# A nanobody against a Rotaria bromodomain protein

The target is a bromodomain-containing protein from Rotaria sp. Silwood2, and the sequence used may be just one domain of it.

Target sequence: MAWPFQKPVDIKDVPNYYSIIKDPMDLTTLKTKVMNSKFKTICDYIRDVNKIFNNCRQFNPINSTFSQCANVVDNYFRQLLENLMIKDYN

The site is largely helical and hydrophobic. Target C69, V72, V73, Y76, F77, L80 and L84 line one side, L27, K31, V34, I42 and Y45 line another, and an N-terminal loop supplies W3, F5 and Q6. The binder is a 122-residue nanobody.

Starting design: QVQLQESGGGSVQAGGSLKLSCAASGRIFAILLMGWFRQAPGQDREFVATILLDGGTLYADSVKGRFTISRDNAKNTGYLQMNSLKPEDTAVYYCAALIVESGYLLLLDVYWGQGTQVTVSS

The predicted pose of the binder on its target:
């Protein structure tokens, strides 16, 4: 039992995952892309972060622990981005 | 460059209590989740509890009613109050956190502590 979002889903653990999720993303892959300067804009980075949450909700039932966690984390991450943008403009 | 440090582990008799702490330090913009996992020898790492930024909590069935997770956002510290401890709670307890780092991209990543031993004797 691993913390959600941390690593690419292993096909041995979840054989049908990649038949359902066509644009996978996880925090380890995300960090690797940051360290290799793969993001040209912050919007591109945010798009990959959103994939993590959207994939989790697409694969898992709406009331599952994983989907509920994705919703809370997504909402807080969005709030942090909005607060930072408001702070920067004011 | 975020680090998590657990403390508060130790040995206790069955029925006793311990309170674990997990202090996060480094370039932290926000801690979105904090949680605890445990690993007994020869076993896989097991989820124990998590606390969300909104205060919501999730517990493994084996610890519900006995363990309470909390956090102090001002100190970047999470806590696990463990009551009514049983010998089967014996494990190394690991803190984990999903953290937005301060910096150019607000990097989101998972961090783990080094673990703290909890031993519950009969």
């Amino acid at each position: 039992m691993a913390w959600p979002f941390q690593k690419p889903v292993d096909i041995k653990d979840v054989p049908n995952y990649y038949s359902i999720i066509k644009d996978p993303m996880d925090l380890t892959t995300l960090k690797t892309k940051v360290m290799n300067s793969k993001f040209k804009t912050i919007c591109d980075y945010i798009r990959d972060v959103n994939k993590i949450f959207n994939n989790c909700r697409q694969f898992n039932p709406i009331n599952s622990t994983f989907s509920q966690c994705a919703n809370v984390v997504d909402n807080y991450f969005r709030q942090l981005l909005e607060n930072l943008m408001i702070k920067d403009y004011n | 460059q975020v680090q998590l440090q657990e403390s508060g582990g130790g040995s206790v008799q069955a029925g006793g209590s311990l309170k674990l702490s997990c202090a996060a330090s480094g370039r932290i913009f926000a801690i979105l989740l904090m949680g605890w996992f445990r690993q007994a020898p020869g076993q896989d790492r097991e989820f124990v509890a998590t606390i969300l930024l909104d205060g919501g909590t999730l517990y493994a069935d084996s610890v519900k009613g006995r363990f309470t997770i909390s956090r102090d956002n001002a100190k970047n510290t999470g806590y696990l109050q463990m009551n009514s401890l049983k010998p089967e709670d014996t494990a190394v307890y690991y803190c984990a956190a999903l953290i937005v780092e301060s910096g150019y991209l607000l990097l989101l990543d998972v961090y783990w502590g080094q673990g703290t031993q909890v031993t519950v004797s009969s």

Numbering is sequential along each chain and follows no antibody scheme. All structures and outcomes here come from computation, with nothing measured in an assay. Each candidate carries mutations in the binder and is compared with the reference, the best design so far, initially the starting design.

## 1. L105R

The model suggests that L105R lowers affinity for the target. In the reference, this CDR3 leucine rests against target V34 and I42. Arginine brings a charge to that nonpolar patch, which may be costly in this setting, but the candidate has no reliable pose to confirm it.

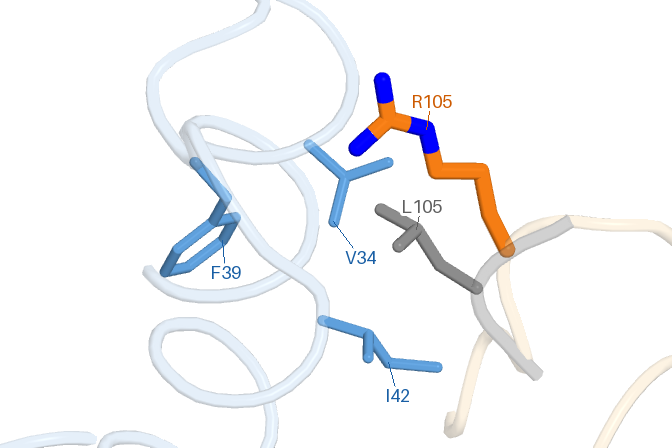
L105R near target V34, F39 and I42, with the old side chain in gray, the new one in orange and target residues in blue. Here and below, any dashes link polar atoms that lie close in one sampled model; the text counts only contacts that most of the models share.

## 2. L107R

With L107R, predicted binding is diminished. The CDR3 leucine lies against target K31, so an arginine could put like charges side by side. Repulsion is only a possible explanation, since the mutant cannot be placed with confidence.

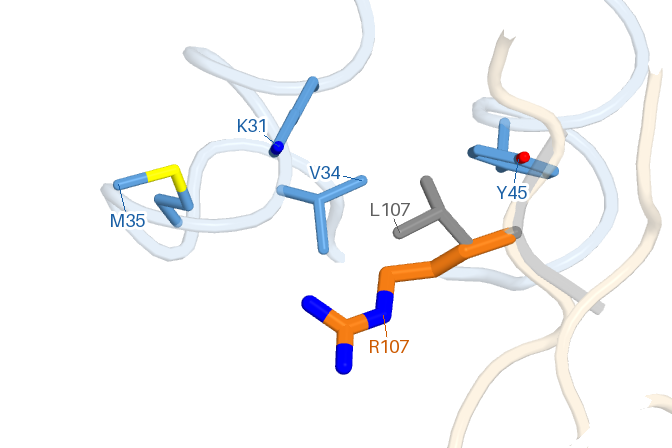
L107R with target K31, V34, M35 and Y45.

## 3. L107I

Computed against the reference, L107I is negative for binding. Isoleucine is as hydrophobic as the leucine that meets target K31, but branches closer to the backbone. No dependable pose emerges, and the loss suggests that side-chain shape or loop conformation matters here as well as charge.

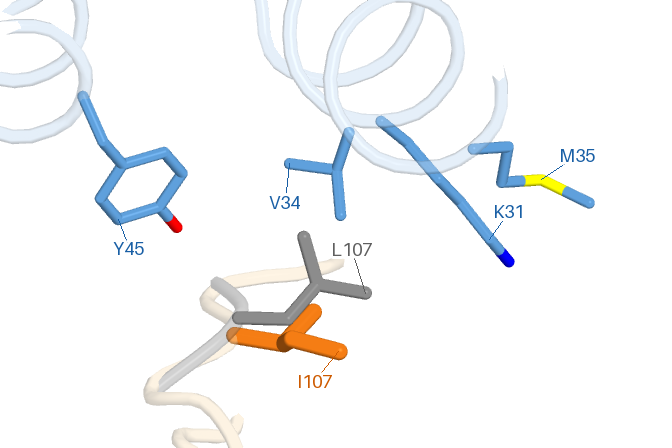
L107I beside target K31, V34, M35 and Y45.

## 4. G35K, D54Y and L107I

In the G35K, D54Y and L107I variant, the binder's predicted hold is weaker. In the reference, binder G35 grazes target W3, and D54 in CDR2 makes a backbone hydrogen bond to target Y76. Both gain bulk, and the pose becomes uncertain. L107I is unfavorable on its own, so the other mutations cannot be judged from this result.

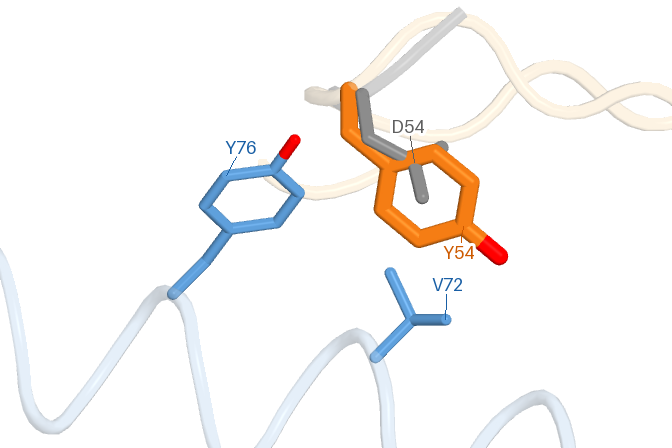
D54Y laid onto the earlier design's pose, with target V72 and Y76.

## 5. L53I

The model suggests that L53I raises affinity. Both leucine and isoleucine at this CDR2 position contact target Y76, and the neighboring binder D54 now also reaches target V72. The different branching may seat the loop more closely against the helix. This candidate becomes the reference.

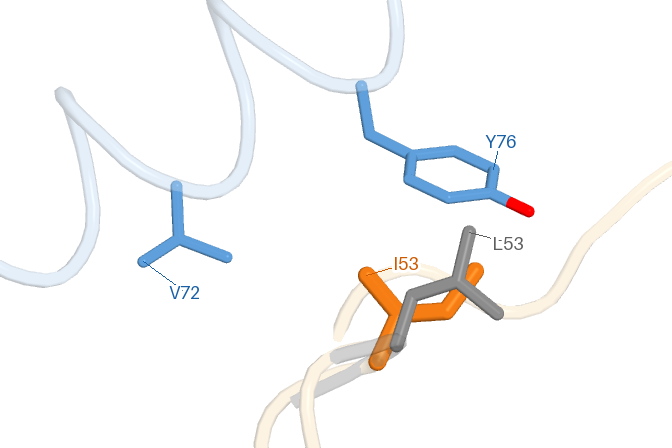
L53I with target V72 and Y76.

## 6. L32Q and L105V

For the L32Q and L105V mutant, modelled binding is diminished. Binder L32 in CDR1 covers target V73 and Y76, while L105 meets target V34 and I42. Glutamine adds polarity and valine shortens the reach, so either could loosen a hydrophobic contact. The pose is unreliable and the effects cannot be separated.

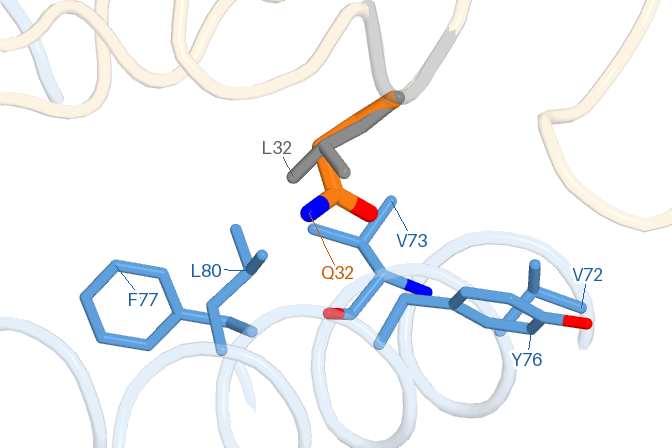
L32Q among target V72, V73, Y76, F77 and L80.

## 7. L105S

L105S comes out negative for computed binding. Serine is small and polar, and is unlikely to cover target V34 and I42 as leucine does, though there is no trustworthy pose to inspect. Arginine and serine have now each fared worse than leucine as single mutations in these early designs.

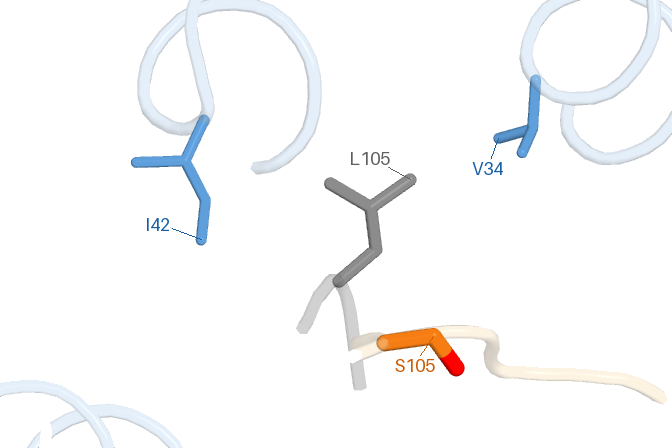
L105S with target V34 and I42.

## 8. F29Y and L106I

With F29Y and L106I, the binder's predicted hold is essentially unchanged. In CDR1, Y29 keeps phenylalanine's contact with target L80 and adds L84. In CDR3, I106 still meets target L84 and shows a backbone hydrogen bond to Y45, while binder L107 loses touch with Y45. These small shifts may offset one another, and the reference stays.

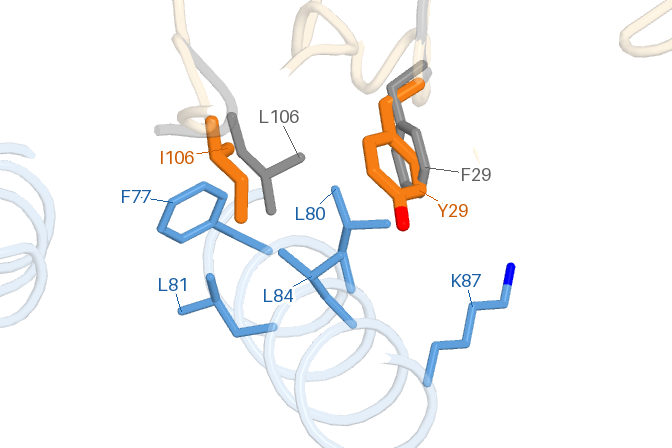
L106I and F29Y with target F77, L80, L81, L84 and K87.

## 9. Y104D and D109I

The model suggests that Y104D with D109I leaves affinity about where it was. Binder position 104 only brushes target I42, before and after. D109I removes a salt bridge to target K31, while new contacts join binder F29, L98 and L105 to target L84, L27 and Y45, respectively. Either these compensate or the salt bridge contributes little. Neither mutation is kept.

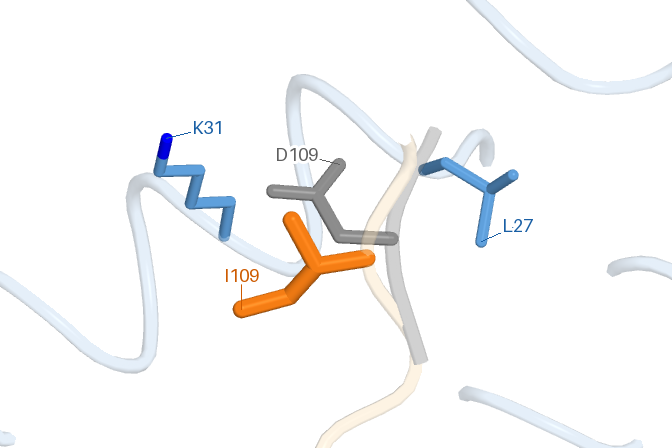
D109I with target L27 and K31.

## 10. L33M

With L33M, predicted binding is greatly enhanced. In the current reference, this CDR1 leucine contacts target W3 and V73; methionine keeps both and also reaches C69. Binder T50 gains a hydrogen bond to W3, although binder L32 loses contact with target Y76. Methionine's long, flexible side chain probably fits the space between the target's loop and helix better. L33M is carried forward.

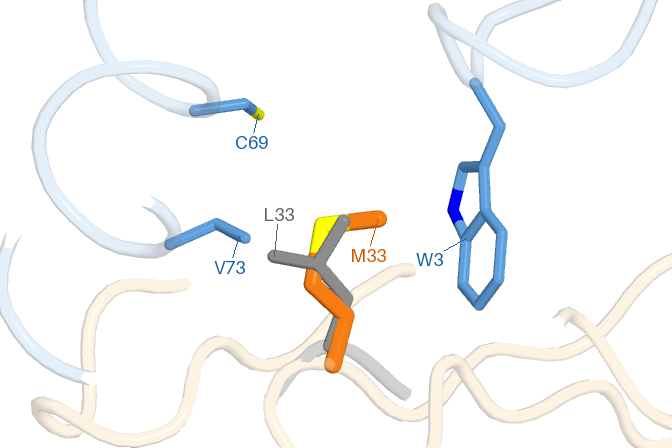
L33M with target W3, C69 and V73.

## 11. L52D and A96M

Computed against the new reference, L52D with A96M is strongly negative for binding. Binder L52 lies against target C69 and V72, and binder A96 against target W3. Aspartate may bury a charge on a nonpolar surface, and methionine may crowd the tryptophan. The model finds no convincing pose, and either mutation could be responsible.

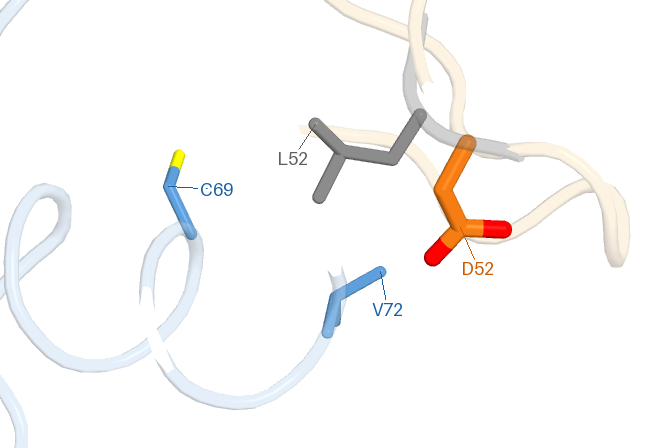
L52D with target C69 and V72.

## 12. M33A

In the M33A variant, the binder's predicted hold is much weaker. Alanine still touches target W3 but falls short of C69 and V73, and the hydrogen bond from binder T50 to W3 disappears. This supports the idea that position 33 needs enough length to span the gap from loop to helix.

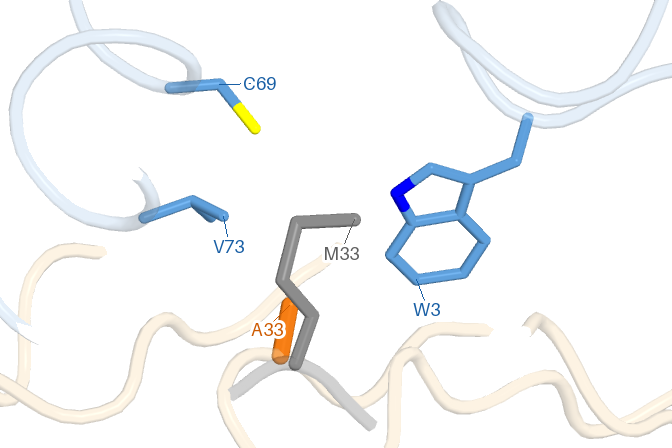
M33A with target W3, C69 and V73.

## 13. M33F, L108I and V110D

The model suggests that M33F, L108I and V110D together lower affinity sharply. F33 keeps methionine's partners and adds target F5. I108 retains target L27 but loses the backbone hydrogen bond to Y45, while D110 stays against target W3 and adds a hydrogen bond to Q6.

Elsewhere, the binder gains contacts with target Y76 and L80, but binder T50 loses its bond to W3, L52 leaves target C69, and L98 leaves target V73. A rigid ring at 33 may displace its neighbors, though no mutation is isolated here. New contacts alone do not guarantee a better design.

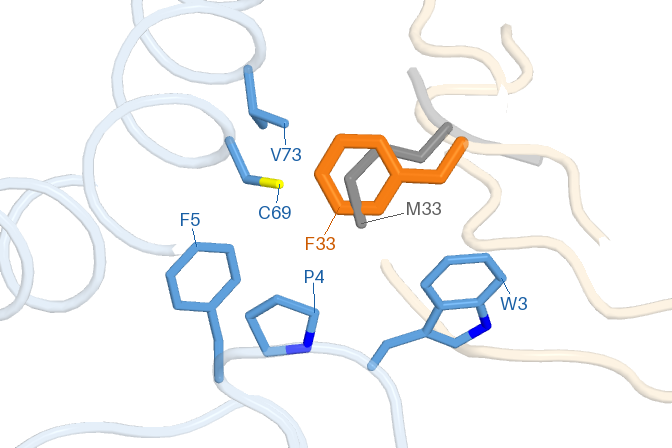
M33F with target W3, P4, F5, C69 and V73.

## 14. L58F and V110T

For the L58F and V110T mutant, modelled binding is greatly enhanced. In CDR2, F58 extends leucine's contact with target T65 to Q68. In CDR3, threonine keeps valine's contact with target W3 and adds a hydrogen bond to it, while binder T50 lets go of W3. Binder M33, L98 and L108 pick up target P4, F5 and F53, respectively.

A broader side chain at 58 and a hydroxyl at 110 are both plausible contributors, and neither is tested alone. Both enter the reference.

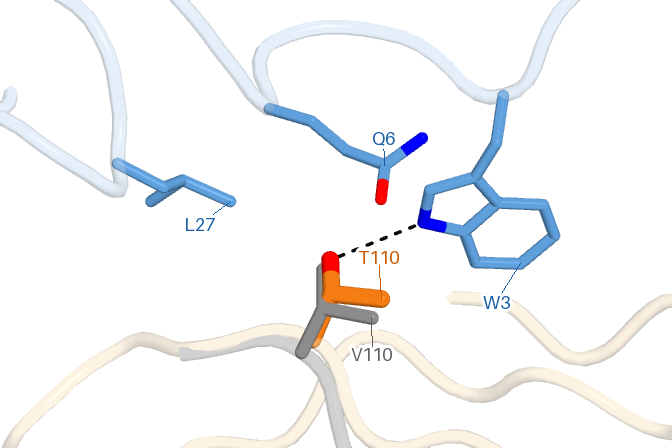
V110T with target W3, Q6 and L27.

## 15. F29L

F29L is roughly flat for computed binding. Phenylalanine contacts target L80 and L84, whereas leucine keeps only L80, which binder A30 now also touches. An aromatic ring seems unnecessary here, but removing it brings no clear gain, so the reference keeps F29.

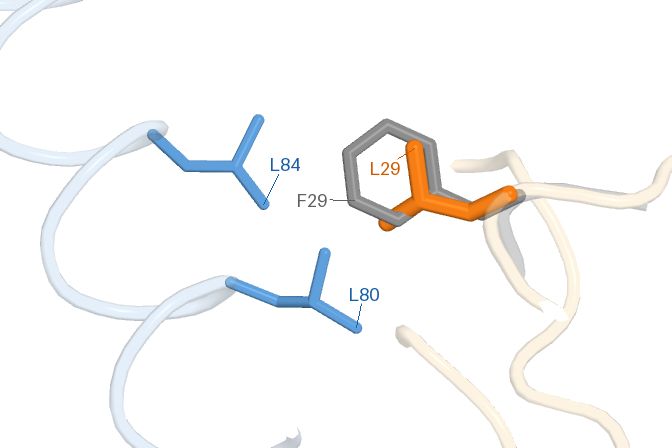
F29L with target L80 and L84.

## 16. F29L, L105R and L107N

In the F29L, L105R and L107N variant, the binder's predicted hold is stronger. L29 contacts target L84 but leaves L80. R105 gives up leucine's close fit with target V34 and I42 and only skims V34 and F39. N107 likewise loses target V34 and makes just slight contact with Y45. Binder T50 regains its hydrogen bond to W3, and binder L106 moves from target L84 to F77, while the contacts with target P4 and F53 go.

These contacts do not readily explain the gain. F29L alone is neutral, L105R alone is unfavorable in the starting design, and L107N is never isolated. CDR3 may now sit differently, leaving its polar side chains nearer solvent. All three mutations are carried forward.

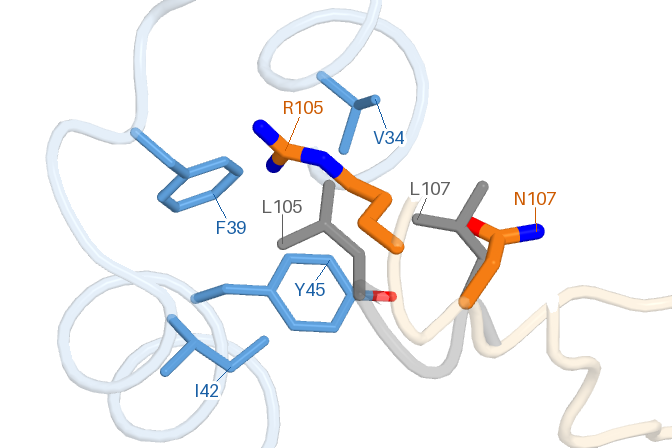
L105R and L107N with target V34, F39, I42 and Y45.

## 17. D54N

The model suggests that D54N leaves affinity about the same. Aspartate and asparagine are similar in shape, and both lie against target V72 and Y76. The negative charge appears to matter little, and the reference keeps D54.

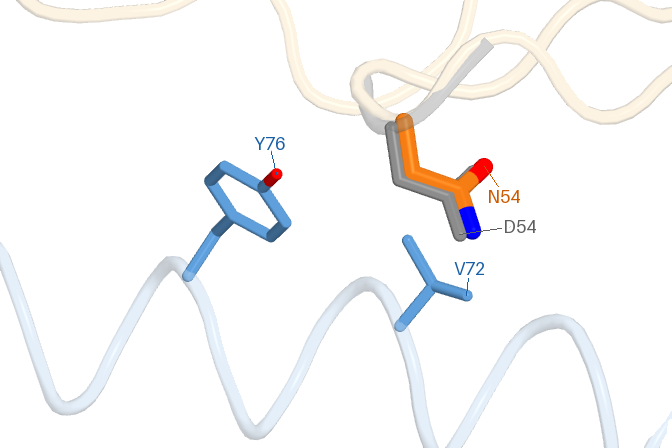
D54N with target V72 and Y76.

## The final design

Candidate 16 is the best overall, combining F29L, L33M, L53I, L58F, L105R, L107N and V110T. Its predicted binding is far better than that of the starting design, and its interface is modelled with confidence.

Final sequence: QVQLQESGGGSVQAGGSLKLSCAASGRILAILMMGWFRQAPGQDREFVATILIDGGTFYADSVKGRFTISRDNAKNTGYLQMNSLKPEDTAVYYCAALIVESGYRLNLDTYWGQGTQVTVSS

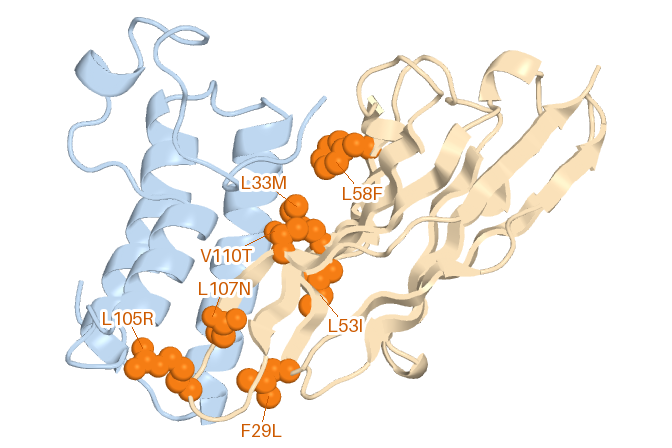
The whole final complex, with the target in pale blue, the binder in pale orange and side chains that differ from the start as orange spheres.

## What this target wants from a binder

The predictions favor a close hydrophobic fit around target W3, C69 and V73. The clearest preference is at binder position 33, where long, flexible methionine does much better than leucine or alanine. Binder F37, T50, A96 and T110 complete the surroundings of W3.

Along the helix, the predictions favor isoleucine over leucine at binder 53, against target Y76, and the best design retains nonpolar L32, L52, L98 and V100. F58, against target T65 and Q68, is favored together with T110, which hydrogen-bonds to target Q6 in the final model. Binder L108 contacts target L27 and V49 and bonds to Y45 through its backbone. There appears to be more freedom at binder 29, at 54 and perhaps at 109, despite its salt bridge to target K31.

The predictions argue against shortening position 33 and, less directly, against polar residues at 32 or 52 and added bulk beside W3, changes seen only in combinations. They also discourage changing 105 or 107 singly in the early designs. R105 and N107 are favored only together, alongside L29 in the improved binder, so a preference at these positions needs rechecking whenever the surrounding design changes.